# Side-chain swaps in a nanobody directed at a PIN domain-containing protein

The target was a PIN domain-containing protein from Actinomycetota.

Target sequence: MAVKAKTRAFVDSNVIFSGLYSDKGPPGTVLEQAVEGRYTMVVSRQVLDEVVRTVAEKLPGALPLLQTLLLNLPLEVCGDPDTRDVVAWSKIVGEDDAPLAAAAAAAQVDLFVSGDNHFLTAAAAAEKRGLRIVSPTGFLASGY

Starting nanobody, numbered sequentially along the chain: EVQLVESGGGLVQAGGSLRLSCVASGIDLSRKSMAWYRQPPGNERDWVATILFRLIGYADSVKGRFTVSRDNAKNTLYLQMNSLEPEDTATYYCWDFRRGIWGQGTLVTVSS

Predicted structure:
């Protein structure tokens, strides 16, 4: 029996943080579905560093929660983006967001999940470059 | 109003077992991210275990000896503690990270 490849979705650090912070709402459901094996969660080193730093600064009591998630969830950690790709993506999502977009594009993910308005505003332009950007609500509604 | 009440502590000899309970009222534990912490006498609270969705994480010092479970019908979180050692002596607390709510604690004393 042929098995359809699981959706690979790049998940932004703010989605992970929001999912740990609130026990309701779309970000939490995005995390829960990854735990259930419904899709492959892809992150870059930058996402991991950002989420660890943000939890340590804003919600240090949740560090064991984050540890439990990261150690027990089979994450795909994609490579750092190429400098030329970052420059190209800066024209679409801006300099600050370009490394994440470039990393996700190079990893050839099916979707990029972010609650950040900077990414969402750029979704149409990003799609022309092969990166489908969706909100957590849009991700869940898509069915993948 | 939200309350967390721990119970099941007591005096036990090394190598023994205890099962701690954390009963919640005012919140539904069924989907909550919860943790067990312990505070040894004269020390800071240390993380023991976390339950997150269906994932469970343990501190290295208790892994293989302690087991967390949840009974949604009773709105109760459990900590089964086996192969207890004197260093496990502490007041044990359940914790809700998002609300910053601690239980009252239950004392576990492990004698040699």
């Amino acid at each position: 029996m042929a098995v359809k490849a699981k959706t690979r979705a790049f998940v932004d650090s703010n989605v992970i943080f929001s999912g740990l912070y609130s026990d309701k709402g779309p970000p939490g459901t995005v995390l829960e579905q990854a735990v259930e094996g419904r899709y492959t969660m892809v992150v870059s080193r930058q996402v991991l560093d950002e989420v660890v730093r943000t939890v340590a600064e804003k919600l240090p009591g949740a560090l064991p929660l984050l540890q439990t998630l990261l150690l027990n969830l089979p994450l795909e950690v994609c490579g750092d983006p190429d400098t030329r790709d970052v420059v190209a993506w800066s024209k679409i999502v801006g300099e600050d967001d370009a490394p994440l977009a470039a990393a996700a594009a190079a990893a050839q993910v099916d979707l990029f999940v972010s609650g950040d308005n900077h990414f969402l505003t750029a979704a149409a332009a990003a799609e022309k470059r092969g990166l489908r950007i969706v909100s957590p609500t849009g991700f869940l509604a898509s069915g993948y | 109003e939200v309350q967390l009440v721990e119970s099941g502590g007591g005096l036990v000899q090394a190598g023994g077992s205890l099962r701690l309970s954390c009963v919640a009222s005012g919140i539904d534990l069924s989907r909550k991210s919860m943790a067990w912490y312990r505070q040894p006498p004269g020390n800071e609270r240390d993380w023991v275990a976390t339950i997150l969705f269906r994932l469970i994480g343990y501190a290295d010092s208790v892994k293989g000896r302690f087991t967390v479970s949840r009974d949604n019908a009773k709105n109760t979180l459990y900590l089964q503690m086996n192969s207890l050692e004197p260093e496990d002596t502490a007041t044990y607390y359940c914790w809700d990270f998002r609300r910053g709510i601690w239980g009252q604690g239950t004392l576990v004393t492990v004698s040699s």

All structures and outcomes described here were computed, and none was measured.

## I56Q/R98N

The first mutant changed two binder residues. I56, in CDR2, only grazed target T68 and N72, whereas R98, in CDR3, hydrogen-bonded to the backbone of target L20 and lay against Y21, S22 and D23. With I56Q/R98N, engagement with the target was predicted to be enhanced, and both swaps were carried forward.

Q56 remained as peripheral as the isoleucine, and N98 formed a hydrogen bond to the backbone of target Y21. A compact amide may suit this stretch of backbone better than a long, flexible arginine, although neither swap could be credited alone.

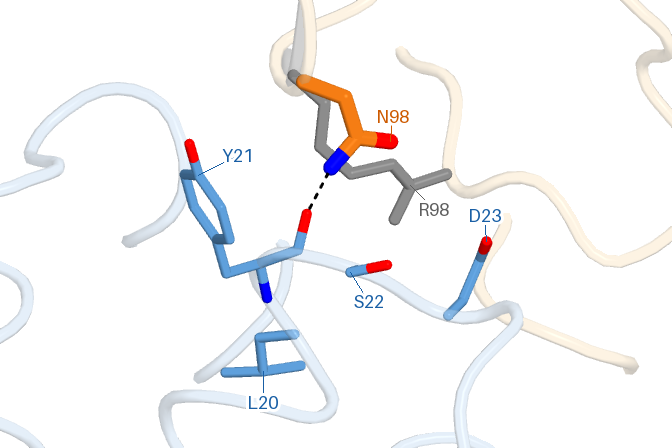
R98N beside target L20, Y21, S22 and D23, with the old side chain in gray, the new one in orange and target residues in blue. Only one of the repeated predictions is pictured each time, with dashes for its possible hydrogen bonds; only those that persist from model to model count as bonds in the text.

## S33L/Q56K

Binder S33, in CDR1, touched target L65 and hydrogen-bonded through its backbone to D23, while binder Q56 skimmed T68 and N72. The prediction placed S33L/Q56K below the best design so far, and the pair was set aside.

L33 contacted target L20 and L65 but lacked the bond to D23, and K56 stayed marginal. Elsewhere, binder Y37 gained a hydrogen bond to the backbone of target G61, and binder L52 lost target L69. The bulkier leucine may have shifted the binder on the target, though a cost from the lysine could not be excluded.

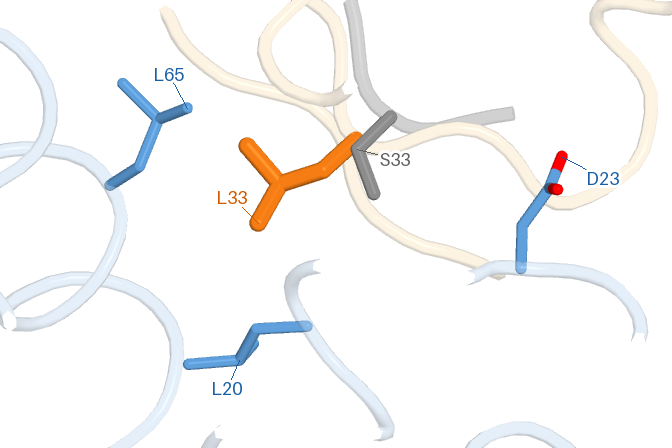
S33L with target L20, D23 and L65.

## K32R

Binder K32, in CDR1, made only slight contact with target D23 at this stage. The K32R mutant was assessed next, and its predicted binding was on par with that of the best design so far. Lysine was retained.

The arginine lay near target K24, which is also positively charged. Exchanging one loosely engaged basic residue for another apparently offered little, and any repulsion seemed mild.

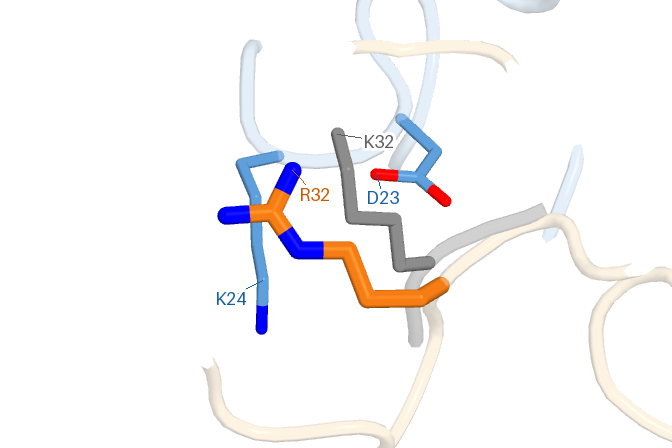
K32R near target D23 and K24.

## L52I/R54W

In CDR2, binder L52 rested against target L20 and L69, and binder R54 lay against V35 and hydrogen-bonded to its backbone. With L52I/R54W, predicted engagement was severely impaired, and neither swap was kept.

I52 touched target L65 in place of the former partners, W54 lay across V35 and E36 without the hydrogen bond, and binder Y37 again bonded to the backbone of target G61. Isoleucine branches closer to the main chain than leucine and may have fitted poorly among the target's leucines. The bulky tryptophan could equally have been responsible.

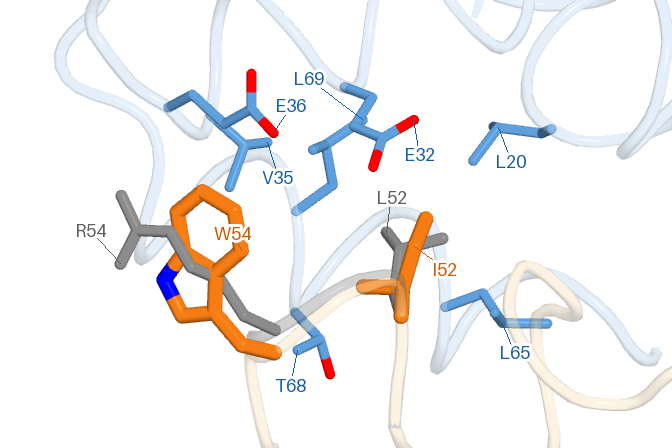
L52I/R54W among target L20, V35, E36, L65 and L69.

## R54T

Binder R54, with its contact and backbone hydrogen bond to target V35, was then swapped alone for threonine. The prediction put R54T above the best design so far, and it was carried forward.

T54 merely brushed V35, so the gain came with less direct contact. The arginine's hydrogen bond was evidently dispensable. A small polar residue may be easier to accommodate at this edge of the interface than either arginine or tryptophan.

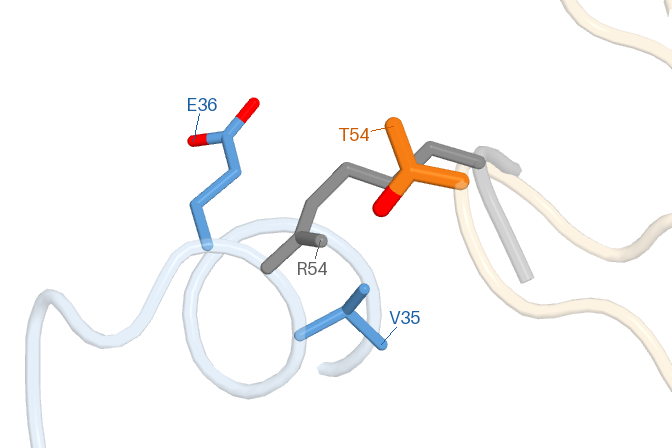
R54T beside target V35 and E36.

## K32R/N98I

Binder K32 now lay against target D23 and formed a salt bridge with it, while binder N98 bonded to the backbone of target Y21. Modelled binding of K32R/N98I was about equal to that of the best design so far, and the pair was not adopted.

R32 kept the salt bridge, and I98 made nonpolar contact with Y21 and D23 instead of a hydrogen bond. In CDR1, binder D28 gained a salt bridge with target K24, binder R31 met target E32, and binder S33 bonded to the backbone of target L20. Binder F97, however, lost target L59 and G61. These gains and losses may have roughly cancelled.

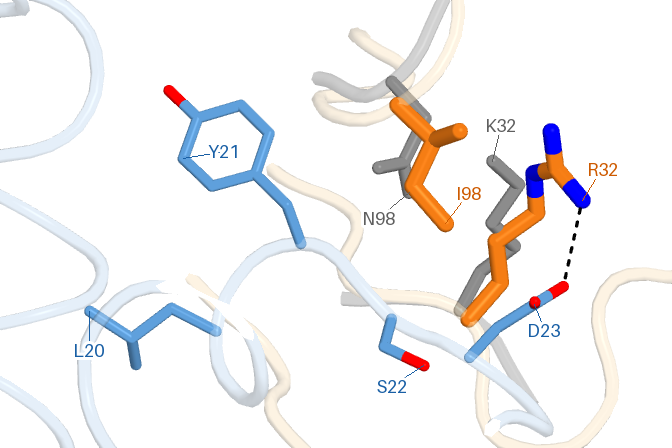
K32R/N98I along target L20, Y21, S22 and D23.

## L52K

This mutant replaced binder L52, which sat against target L20 and L69, with lysine. Engagement was predicted to be greatly weakened, and leucine stayed.

K52 hydrogen-bonded to the backbones of target G19 and L20, touched L20 and L65, and formed a salt bridge with D23. It no longer reached L69, and binder F97 lost target L59. The new polar bonds probably could not repay the cost of drawing a charge out of water into a leucine-rich site. Together with the isoleucine mutant, this suggested that both the shape and the nonpolar character of leucine mattered.

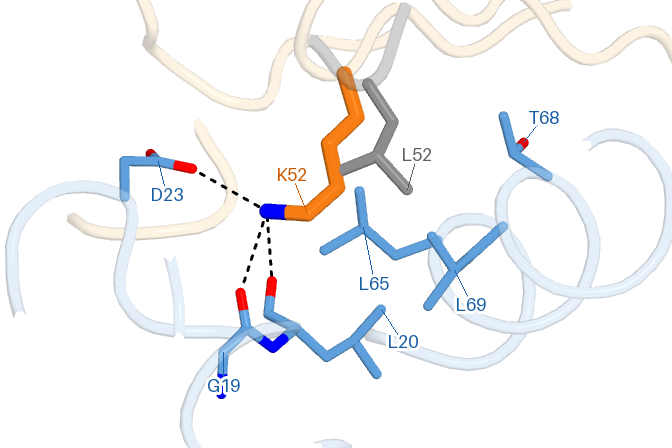
L52K among target G19, L20, D23, L65 and L69.

## S33L

Binder S33, which touched target L65, was next changed to leucine without a partner swap. S33L fell below the best design so far in predicted binding and was discarded.

L33 still touched L65 and gained no further partner. The position appeared to favor a small residue, and this swap could have accounted for the earlier decline with S33L/Q56K.

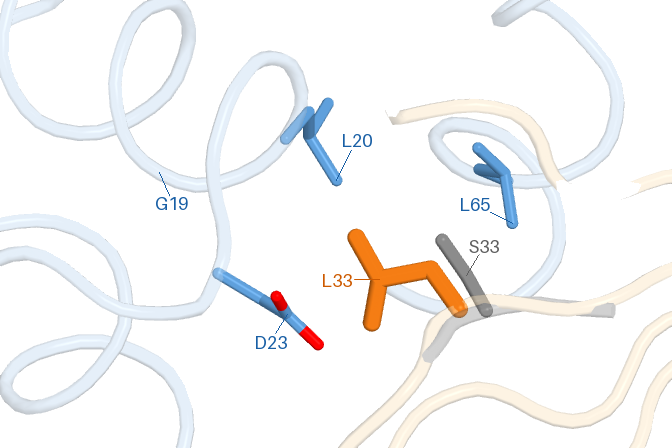
S33L with target G19, L20, D23 and L65.

## D28I

Binder D28, in CDR1, had no persistent contact with the target in the best design so far. Predicted binding of the D28I mutant was stronger, and the swap was carried forward.

I28 made no persistent contact either. Binder K32, however, gained a hydrogen bond to the backbone of target G19, and binder T50 gained contact with target T68. The effect therefore seemed indirect, perhaps arising from a change in how CDR1 settled once the charge was removed.

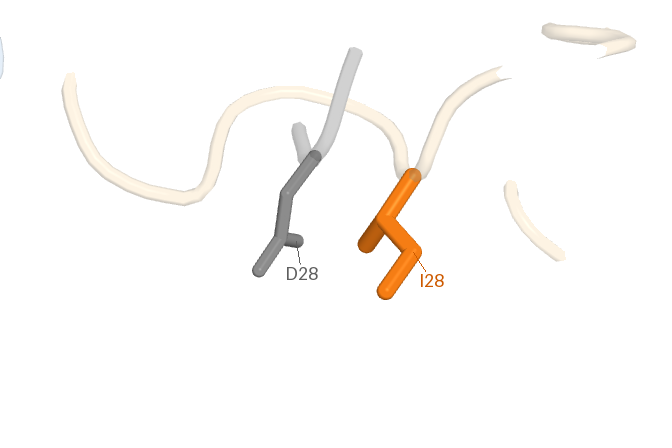
D28I, with no target residue close enough to be drawn.

## K32N/F53D

Binder K32 now hydrogen-bonded to the backbones of target G19 and S22 and rested against L20. Binder F53, in CDR2, covered target L31, E32 and V35. With K32N/F53D, engagement was predicted to be sharply impaired, and both swaps were dropped.

The mutant could not be placed reliably on the target, so no new contacts could be read. Aspartate would remove the aromatic cover from a partly nonpolar helix face and bring a negative charge near target E32, while asparagine might be too short to reach the lysine's partners. Their separate contributions were unknown.

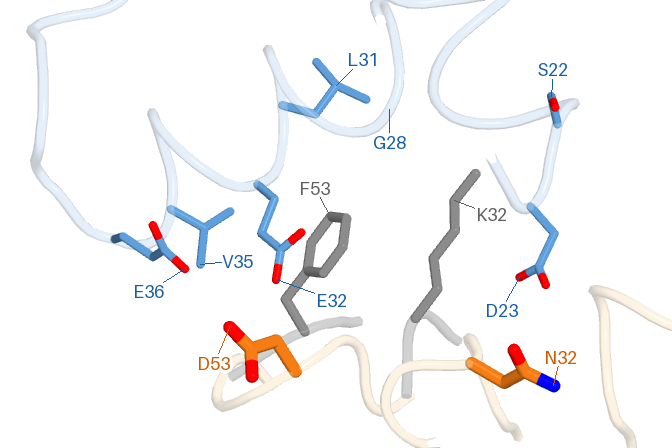
K32N/F53D laid onto the earlier design's pose, near target S22, D23, L31, E32 and V35.

## K32E

This swap reversed the charge of binder K32, which was bonded to the backbones of target G19 and S22 and touched L20. The prediction ranked K32E beneath the best design so far, and it was not kept.

The glutamate formed a salt bridge with target K24 in place of those contacts. Binder N98 also lost its bond to target Y21 and its contact with D23. Glutamate cannot donate hydrogen bonds to backbone carbonyls, and the new ion pair was probably poor compensation for a loosened hold on this region.

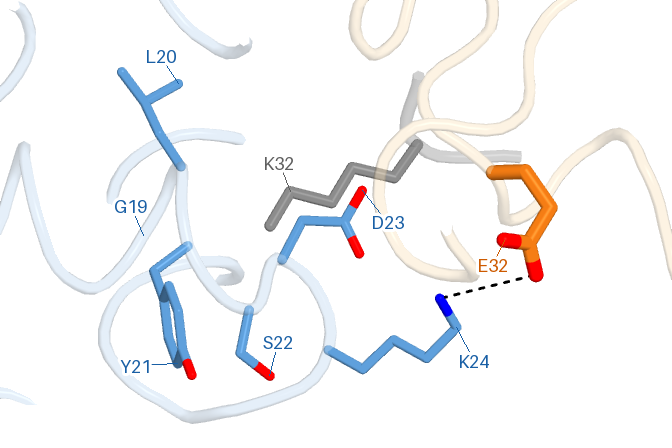
K32E beside target G19, L20, Y21, S22, D23 and K24.

## L55Y

Binder L55, in CDR2, nestled against target V35, L69 and N72. When it was replaced by tyrosine, modelled binding was weaker than that of the best design so far, and leucine was retained.

Y55 kept those partners and also reached target L73. Binder L52 gained target L20, but binder T50 lost target T68. The larger ring may have displaced CDR2 enough to outweigh the added contact.

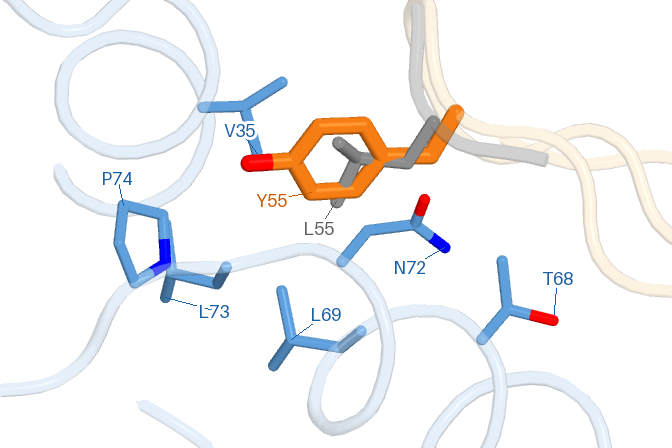
L55Y against target V35, L69, N72 and L73.

## K32R

Arginine was tried again at binder position 32, now with the lysine touching target L20 and bonded to the backbones of G19 and S22. In this background, K32R was predicted to impair engagement, and it was left out.

R32 instead bonded to the backbone of target D23 and to T29, and lay against D23 and G28. Binder L52 gained target L20, while binder T50 lost target T68 and binder Q56 lost its backbone hydrogen bond to target N72. Arginine had seemed neutral earlier, so its cost probably arose only once the lysine had specific backbone bonds to lose.

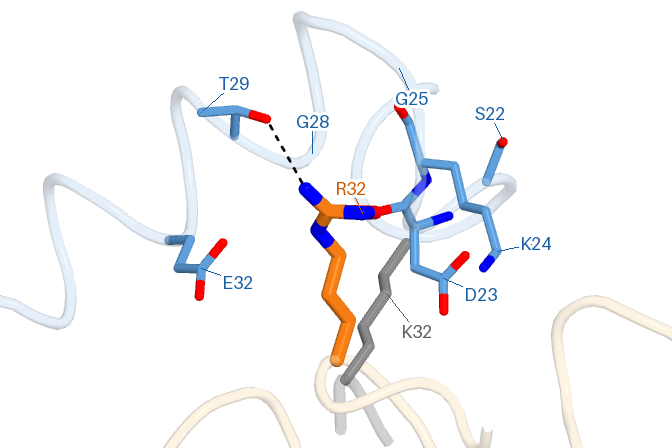
K32R near target S22, D23, G28 and T29.

## S33L/G57T

Binder S33 touched target L65, and binder G57, in CDR2, lay at the fringe of target T68 and N72. The prediction placed S33L/G57T far below the best design so far, and neither swap was adopted.

L33 remained against L65, and T57 contacted target P64 and T68. Binder K32 traded its bonds to target G19 and S22 for a salt bridge with D23, binder N98 came to rest against target Y21, and binder W47 lost target Q67. Added bulk at both positions may have reseated the binder. S33L had already been unfavorable alone, and the threonine's share could not be isolated.

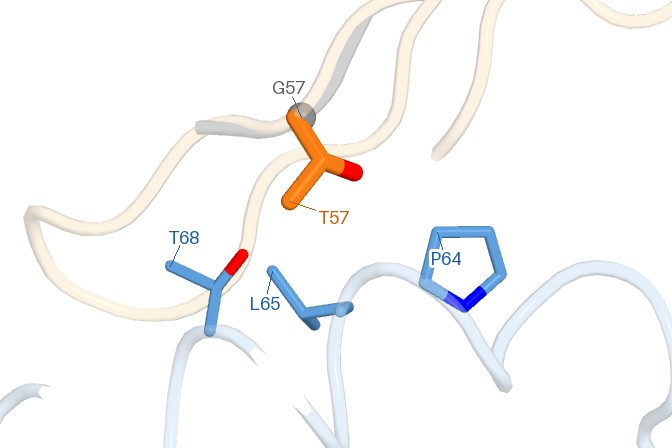
G57T near target P64, L65 and T68, with the old binder laid onto the new pose.

## L55M

Binder L55, in contact with target V35, L69 and N72, was swapped for methionine. Predicted binding of L55M was much weaker than that of the best design so far, so leucine remained.

M55 touched the same residues, and binder T50 lost target T68, as it had with tyrosine. Compact, branched leucine may fit this site better than either replacement, but the contacts did not explain the size of the decline.

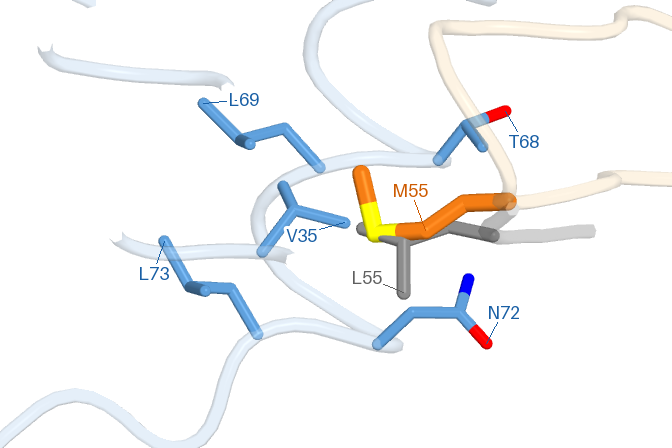
L55M against target V35, L69 and N72.

## The design carrying D28I/R54T/I56Q/R98N

The best design overall combined D28I/R54T/I56Q/R98N. It was predicted to bind far better than the starting nanobody, and its interface was modelled with confidence.

Final sequence: EVQLVESGGGLVQAGGSLRLSCVASGIILSRKSMAWYRQPPGNERDWVATILFTLQGYADSVKGRFTVSRDNAKNTLYLQMNSLEPEDTATYYCWDFNRGIWGQGTLVTVSS

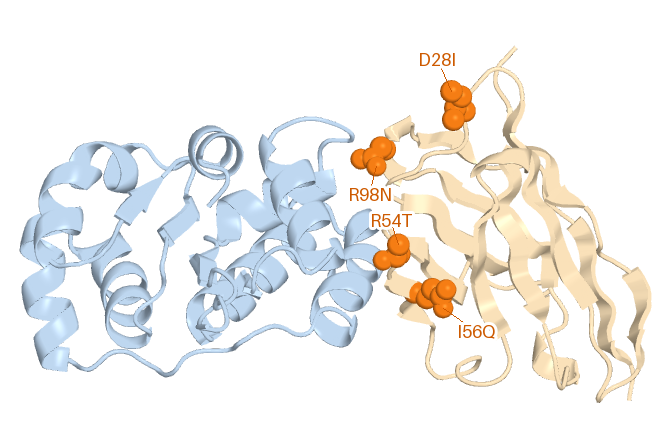
The final complex, with the target in pale blue, the binder in pale orange and the side chains that differ from the start as orange spheres.

The predictions favored a binder that covered the target's helices with closely fitting nonpolar side chains. Binder L52 met target L69, binder L55 met V35, L69 and N72, and binder F53 covered L31, E32 and V35. Binder F97 spanned target L59, G61, A62 and L65, with binder W47 against P64 and Q67 and binder T50 against L65 and T68, although these binder positions were never varied.

Around target residues 19 to 23, the predictions favored hydrogen bonds to the backbone, supplied by lysine at binder position 32 and asparagine at 98, where isoleucine also appeared tolerable. They preferred a small serine at binder 33, a small polar residue at 54 and, indirectly, isoleucine over aspartate at 28. Glutamine at 56 bonded to target N72 through its backbone, and the value of its side chain remained unresolved.

The swaps to avoid, on the computed evidence, were added bulk at binder 33, a charge at 52, tyrosine or methionine at 55, and glutamate at 32, along with arginine there once the lysine had found its backbone partners. Isoleucine at 52, aspartate at 53, tryptophan at 54, threonine at 57 and asparagine at 32 were suspect, but each was seen only within a pair. Overall, the predictions rewarded fit more consistently than additional contacts or salt bridges.